A nanobody against a barstar family protein from Paenibacillus

Target sequence: MINNNIDLTLGQPYFYIKKGDLSEFTNLLWDLRRVNEQWIARLVRGTKCNTTENLFNEFSAVFQFPWYFGENWNAFDECINDFSWLNAESYVLFISNSEALLELNMESLVTFLNIMKNTIMEWEQDRDFGAMKTSPIPFKIIFHSTEGNAQKVINKFQELGIDLVII

Starting nanobody sequence: QVQLQESGGGLVQAGGSLRLSCAASGRTDSIYYMGWFRQAPGTEREFVAAITTKIGRTYYADSVKGRFTISIDKAKNTVYLQMNSLKPEDTAVYYCAALTGRRSRNAELYWGQGTQVTVSS

Predicted complex (target, then binder):
Amino acid sequence: MINNNIDLTLGQPYFYIKKGDLSEFTNLLWDLRRVNEQWIARLVRGTKCNTTENLFNEFSAVFQFPWYFGENWNAFDECINDFSWLNAESYVLFISNSEALLELNMESLVTFLNIMKNTIMEWEQDRDFGAMKTSPIPFKIIFHSTEGNAQKVINKFQELGIDLVII
Amino acid sequence: QVQLQESGGGLVQAGGSLRLSCAASGRTDSIYYMGWFRQAPGTEREFVAAITTKIGRTYYADSVKGRFTISIDKAKNTVYLQMNSLKPEDTAVYYCAALTGRRSRNAELYWGQGTQVTVSS
């Protein structure tokens, strides 16, 4: 059972941050995977997402984006909002070393966070268009940062409209 | 507002082919999905095929897989349904549909007037 006060039900909070060692962060991911097989918890490595191109590669591998993924923001947005190949009762995205996430491209970071914020809110609504029918599904993002970088990440995300719940 | 205009329906013998077209006009930039549904008398409207307007990902009902192909011409905001190997059970009014969002709360669903497809034995 998870003892870090993460709420995997519909509604806020949507965004969490865990400070400290990466090993504790990956243990949390492992603990979540063991609770319910219908939860899809996946790890994206922030250190592999320092550029937009690298982010697309990491997400494509982690979430198994279809072969036709065009590696642009429109294609990314469509894939993360489709997941017809990745059916789940809940999605939980773990992002390690979030201080490195798009660290050299603030414009891309703004775009990414806006897409993810909209994605979470959209997954909490019905989709009913033929074969793409889905019920509301919680989508949560848990960020990791080292202790020394955590306050910078928290402040940066706050400025971009993302309030992180510290766990 | 989105307007949808279908064309291409008609009468065809079993085993034949037809190509349906659906041109979208108005606020087409807001459309995320376009597709086709069909309704035979005395039945509920059923999903046939859909395509995403940004990437072009396609979805098909099991009853039409391998026989029908949906495609899009983004420059013309037009979707096509190529229907091959037609069967009498494909007889229905075919409706073009467009959805302006991905999810129900911010989405508007638009329908065309329908075009009759009749497959004779």

The site on the target combined an acidic helical face (D77, E78, D82), a neighboring patch of rings (P66, Y68, W85), and a stretch from E122 to T134 that presented backbone groups and the nonpolar F129 and M132. The nanobody addressed the helical face and the ring patch mainly through CDR2, and E122 to R127 through CDR3, while residues from all three CDRs and the framework gathered around F129. Numbering is sequential along each chain and follows no antibody scheme.

All structures and outcomes here were predicted rather than measured, and real binding may differ. Each mutant was built from and compared with the reference, the best design so far, which was initially the starting nanobody. Edited residues always belong to the nanobody.

1. R103->Q gave a far poorer predicted binder. In CDR3, the arginine had hydrogen-bonded to the target backbone at N81 and E122 and lain against E122, W123 and Q125 to R127. With glutamine, no reliable binding mode emerged. The reach and hydrogen-bond donors of arginine probably outweighed any repulsion from target R127.

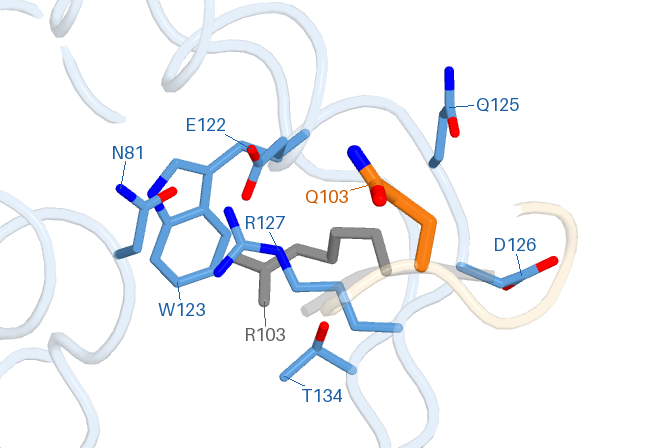
R103->Q, with the old side chain gray, the new one orange and target residues, including N81, E122, W123 and R127, blue. These views use one predicted model apiece and draw its polar contacts as dashes; a bond that most other predictions lack is treated as absent in the text.

2. With A50->G/R102->N/S104->H, the modelled interface deteriorated sharply. Nanobody A50 had touched target F129, R102 had formed salt bridges with D77 and E122, and S104 had paired its backbone with that of D126. The mutant could not be placed with confidence. Losing a positive charge between two carboxylates was a plausible cause, although no edit was isolated.

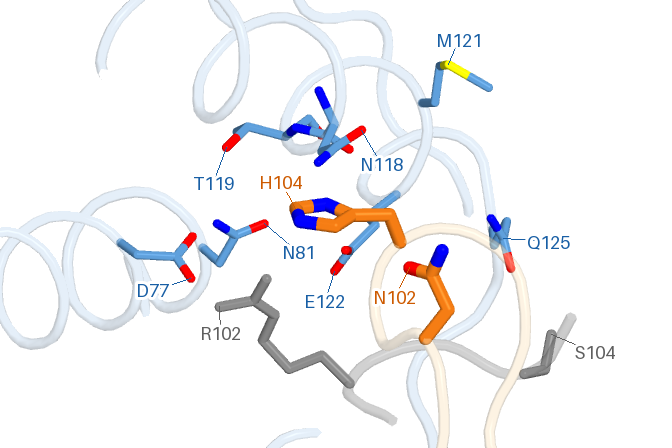
S104->H and R102->N, overlaid on the earlier pose, near target D77, N81, E122 and Q125.

3. Y33->W was computed to be strongly unfavorable. The CDR1 tyrosine had rested against target F129 and M132, and tryptophan left the nanobody's position uncertain. The larger indole may have fitted poorly beside them.

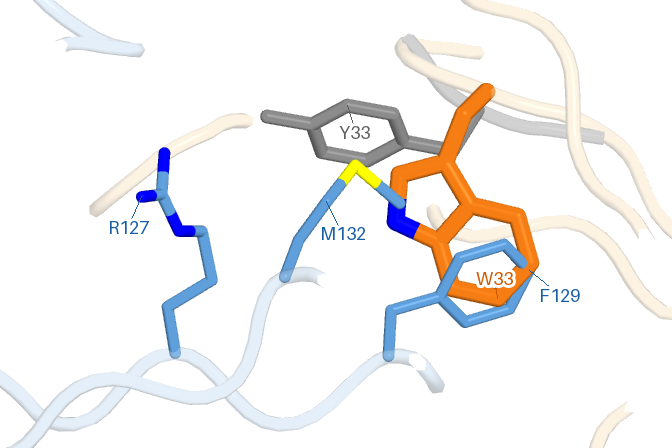
Y33->W, overlaid on the earlier pose, with target R127, F129 and M132.

4. R57->Y improved the modelled interface, and this mutant became the reference. The CDR2 arginine had made a salt bridge with target D82, hydrogen-bonded to Y68 and S84, and touched Y68 and W85. Tyrosine gave up those polar bonds and lay against P66, S84 and W85. Nearby, nanobody I55 gained contact with target P66 and C79, and Y59 a hydrogen bond to S84. An aromatic ring apparently suited this proline and tryptophan surface better than a flexible cation.

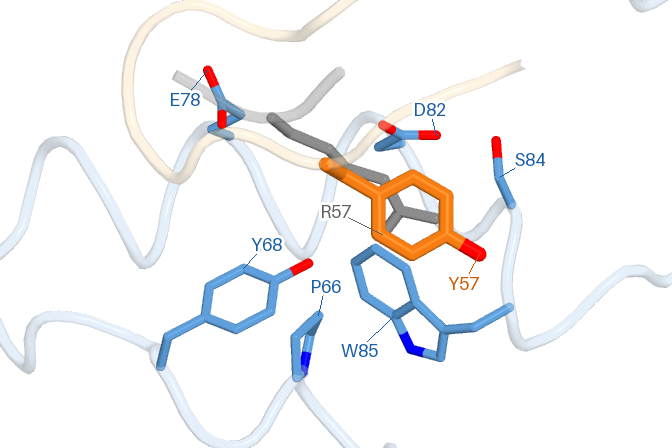
R57->Y among target P66, Y68, D82, S84 and W85.

5. The T52->Y/Y57->R/L99->E mutant was much less likely to bind, by the model. Nanobody T52 had hydrogen-bonded to target E78, Y57 had covered the ring patch, and L99 had leaned on F129. No dependable complex remained. Because arginine at 57 merely restored the starting residue, suspicion fell mainly on added bulk at 52 or a carboxylate beside F129.

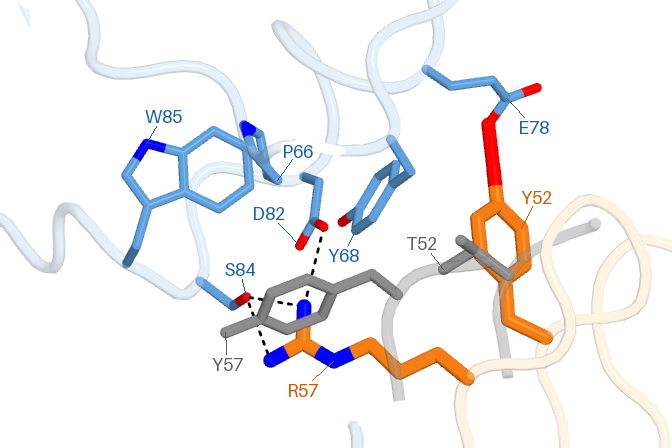
Y57->R and T52->Y with target P66, Y68, E78, D82 and W85.

6. L109->F outperformed the reference in silico and was carried forward. Both side chains at this CDR3 position contacted target F129, but a ring may have matched it more closely. Elsewhere, nanobody S104 gained packing against target D126, while A97 lost contact with F129 and R105 lost its backbone hydrogen bond to Q125.

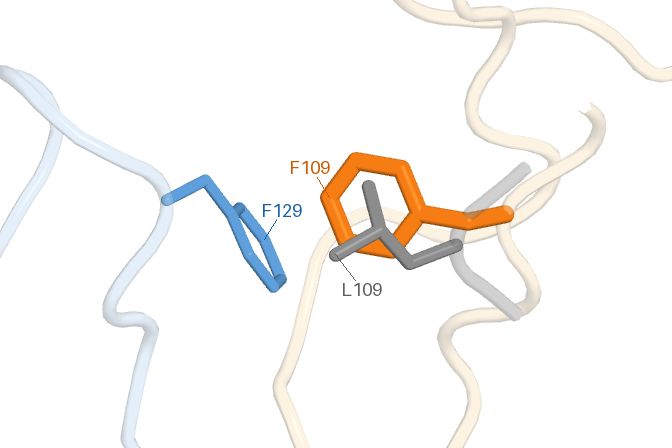
L109->F beside target F129.

7. Y33->V made the nanobody a much poorer predicted binder. The tyrosine had contacted target M132 in this reference, whereas the valine mutant found no well-defined position. A short, branched side chain probably could not fill the space occupied by the ring.

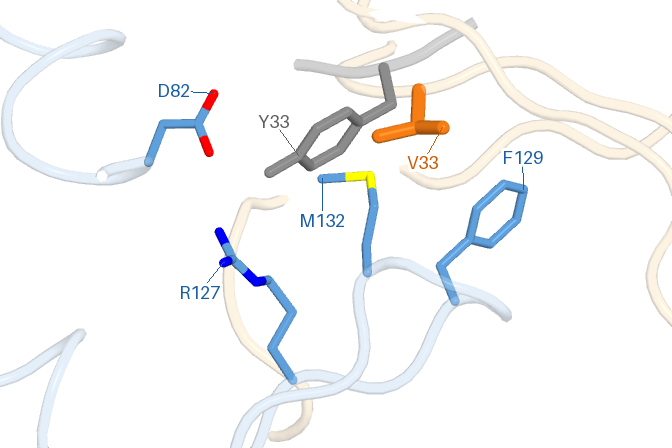
Y33->V with target D82, R127, F129 and M132.

8. Y32->N underperformed severely in silico. This CDR1 tyrosine had only grazed target D77 and E78, yet with asparagine the predicted complex became unreliable. Such slight contacts did not explain the result, and a role in shaping the loop remained conjecture.

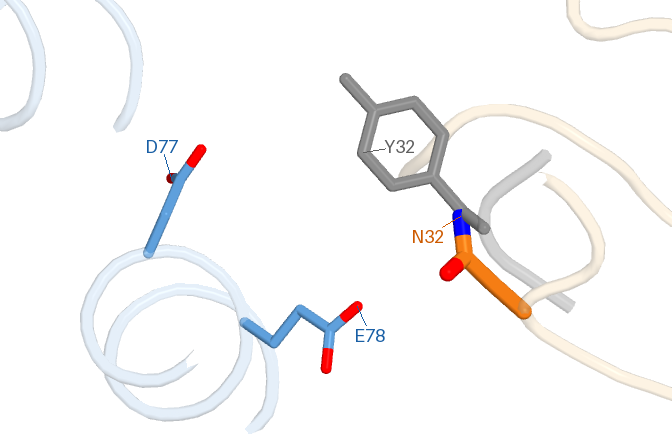
Y32->N near target D77 and E78.

9. S104->T/R105->S/F109->Y was computed to be favorable, and all three CDR3 edits entered the reference. Threonine kept the backbone and side-chain hydrogen bonds that serine had made with target D126. S105 hydrogen-bonded to target Q125, where arginine had simply rested, and Y109 preserved the contact with F129. The new bond, or stiffening of the loop by the branched threonine, may have helped, but the individual contributions could not be separated.

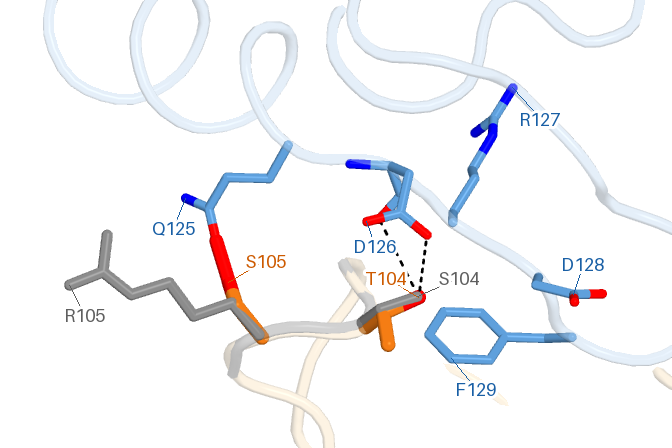
S104->T and R105->S alongside target Q125 to F129.

10. After N106->Y, the modelled interface deteriorated greatly. The CDR3 asparagine had scarcely reached target E122, to which tyrosine formed a hydrogen bond. Other CDR3 residues gained contacts with target D126 and D128, but nanobody T104 lost a hydrogen bond to D126 and Y57 its contact with S84. The bulky ring may have shifted a well-fitted arrangement, at a cost that the new contacts did not repay.

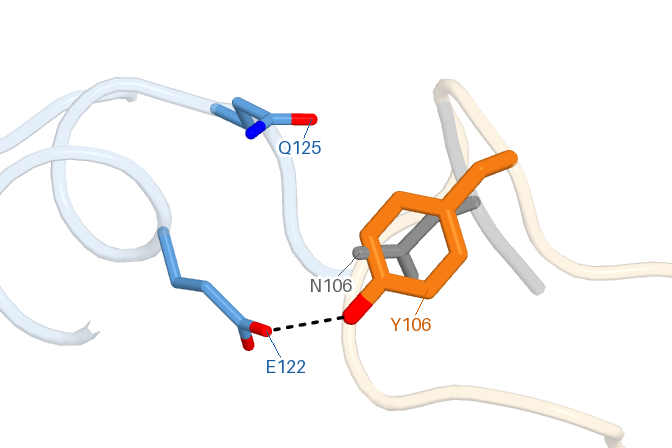
N106->Y with target E122 and Q125.

11. K54->L left the nanobody far less likely to bind, by the model. Like lysine, leucine at this CDR2 position touched target N74 and E78 and bonded to E78 through its backbone. Nanobody T53 and T104, however, lost hydrogen bonds to target E78 and D126, and Y57 lost contact with S84, against gains for R103 and Y109. Removing a positive charge beside the acidic helix was a likely penalty, even though the lysine made no salt bridge in this reference.

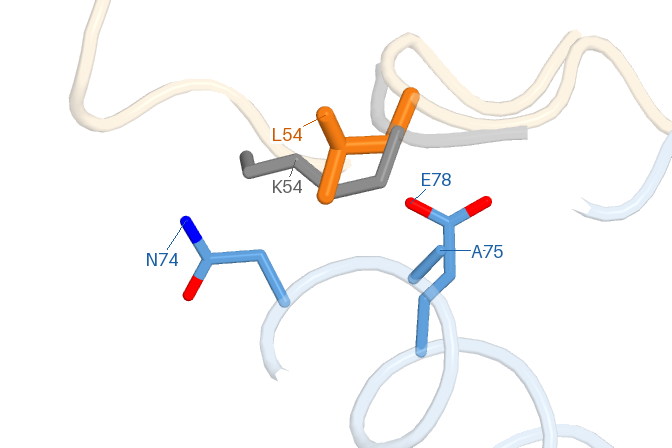
K54->L against target N74, A75 and E78.

12. Y33->M/K54->H/Y109->F underperformed by a wide margin in silico. Each new residue kept its predecessor's target partners: M132 for position 33, N74 and E78 for 54, and F129 for 109. Nanobody Y32 and I55 gained some packing, while T53 again lost its backbone bond to target E78. These modest changes hardly explained so large a decline, although loss of the lysine charge or of the ring at 33 could have contributed.

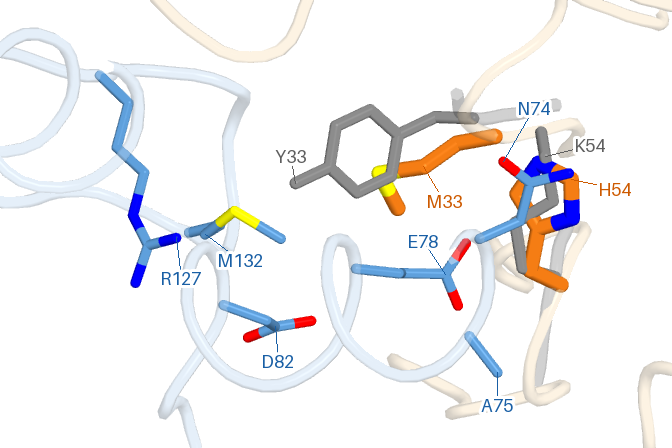
K54->H and Y33->M with target N74, E78 and M132.

13. Y33->L/R102->H/S105->R was computed to be highly unfavorable. The edits removed the tyrosine against target M132, the arginine bridging D77 and E122, and the serine bonded to Q125, and no trustworthy arrangement resulted. Histidine, shorter and mostly neutral, probably could not span the two carboxylates, but the other edits may have shared the blame.

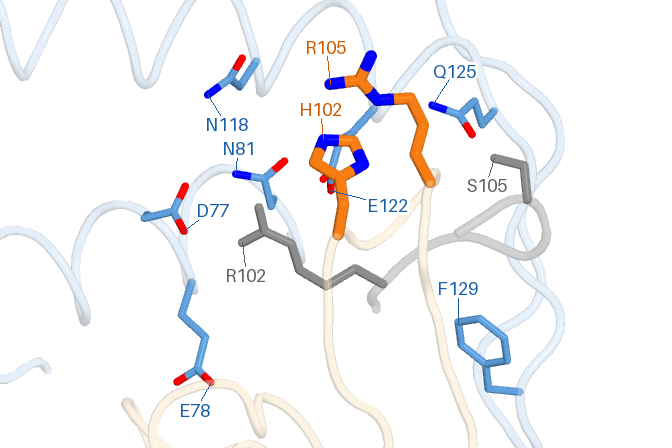
R102->H and S105->R, overlaid on the earlier pose, near target D77, N81, E122 and Q125.

14. G56->L produced a far poorer predicted binder. Neither residue did more than brush target Y68 and E78, but the rest of CDR2 was disturbed. T52 lost its packing against E78, T53 lost its backbone bond to it, and I55 exchanged target Y68 for W85. Glycine may have allowed a backbone turn that leucine could not readily adopt.

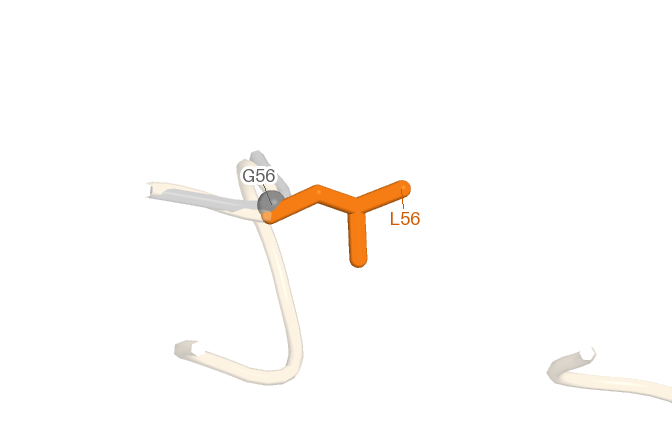
G56->L, with no target residue close enough to be drawn.

15. The modelled interface deteriorated drastically with Y33->E/T52->L/Y59->A. Nanobody Y33 and Y59 had both contacted target M132, while T52 had hydrogen-bonded to E78 and Y59 to D82 and S84. The mutant had no settled orientation. Removing two rings and these hydrogen-bonding hydroxyls while adding negative charge near an acidic surface offered several possible causes.

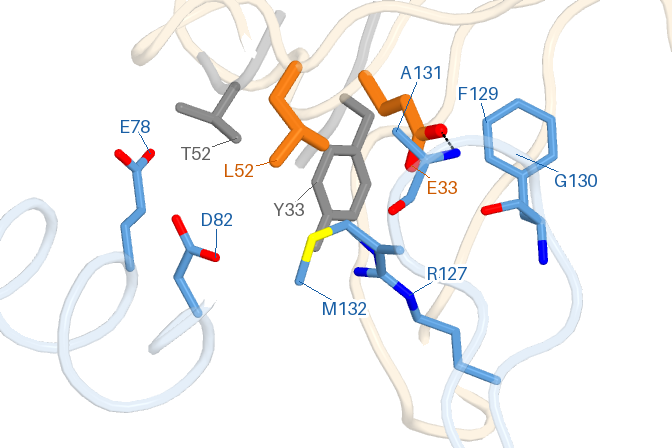
Y33->E and T52->L with target E78, D82, F129 and M132.

16. By the model, the G101->W mutant was much less likely to bind. This CDR3 glycine had made no consistent contact with the target, so lost contacts could not explain why the docking became uncertain. Tryptophan may have crowded or reshaped the loop just ahead of nanobody R102 and R103.

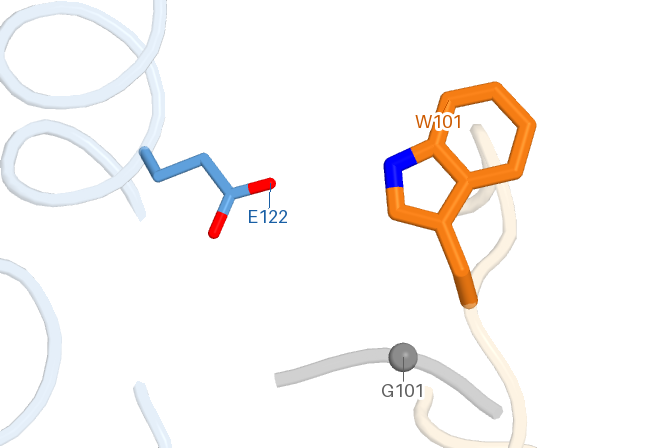
G101->W, overlaid on the earlier pose, near target E122.

17. I55->L was computed to be very unfavorable. The CDR2 isoleucine had nestled among target P66, Y68, A75, E78 and C79, with its backbone bonded to E78. Leucine yielded no convincing complex. Since the two are isomers of similar hydrophobicity, this pocket seemed to select for the position of the branch.

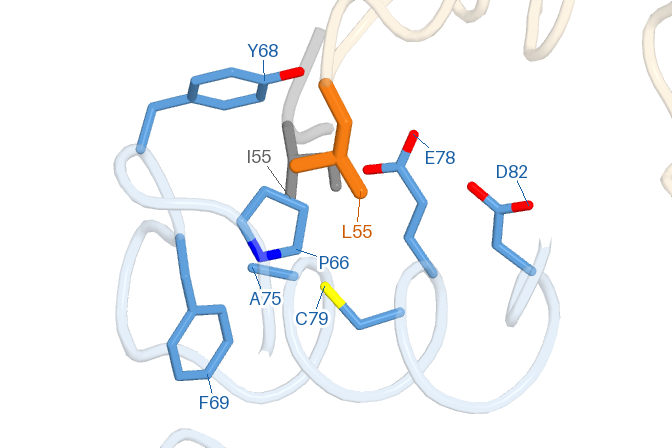
I55->L among target P66, Y68, A75, E78 and C79.

18. Y57->Q underperformed in silico. Glutamine hydrogen-bonded to target Y68 but gave up the tyrosine's contacts with P66, S84 and W85, while nanobody R103 gained contact with D126. Arginine had also bonded to Y68 and also trailed tyrosine, suggesting that ring packing was worth more here than that polar bond.

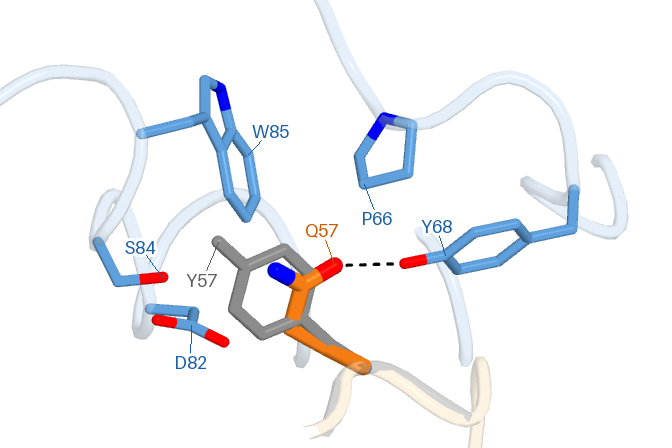
Y57->Q with target P66, Y68, S84 and W85.

The best design was mutant 9, a far better predicted binder than the starting nanobody, with a confidently modelled interface. Its net edits were R57->Y/S104->T/R105->S/L109->Y.

Final sequence: QVQLQESGGGLVQAGGSLRLSCAASGRTDSIYYMGWFRQAPGTEREFVAAITTKIGYTYYADSVKGRFTISIDKAKNTVYLQMNSLKPEDTAVYYCAALTGRRTSNAEYYWGQGTQVTVSS

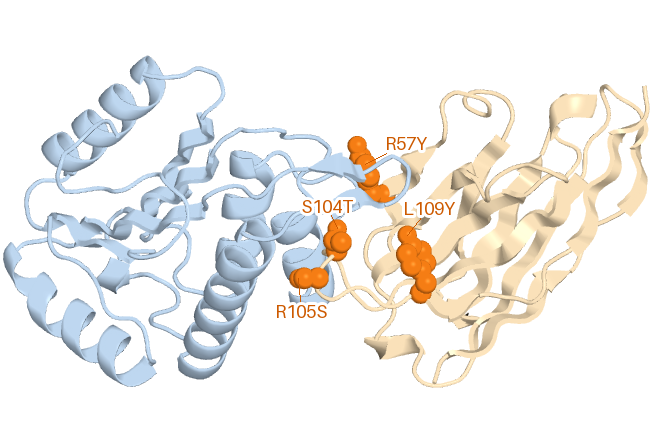
The whole final complex, with the target pale blue, the nanobody pale orange and the side chains that differ from the start as orange spheres.

Against this target, the predictions favored a CDR2 that combined close nonpolar packing with polar groups directed at the acidic helix. That meant isoleucine at 55 in the pocket beside target Y68 and C79, and tyrosine at 57 over P66 and W85. It also meant lysine at 54 and glycine at 56, in a loop whose backbone bonded to target E78. The hydroxyls of nanobody T52 and Y59 engaged E78 and D82, although neither residue was edited alone.

In CDR3, the predictions favored arginine at 103 to reach the target backbone and, on evidence from combined edits only, arginine at 102 between target D77 and E122. Small hydroxyl side chains at 104 and 105 accompanied the best result, bonding to target D126 and Q125. The nonpolar F129 and M132 were best served by an aromatic residue at 109, alongside L99, and by tyrosine at 33, where neither tryptophan nor valine could substitute.

The changes to avoid, by the model, were removing positive charge at 54, 102 or 103, adding bulk at 56, 101 or 106, and trading Y32 for a small polar residue. Neither sparse contact with the target nor close chemical similarity made an edit safe, and a new hydrogen bond did not by itself make a better predicted binder.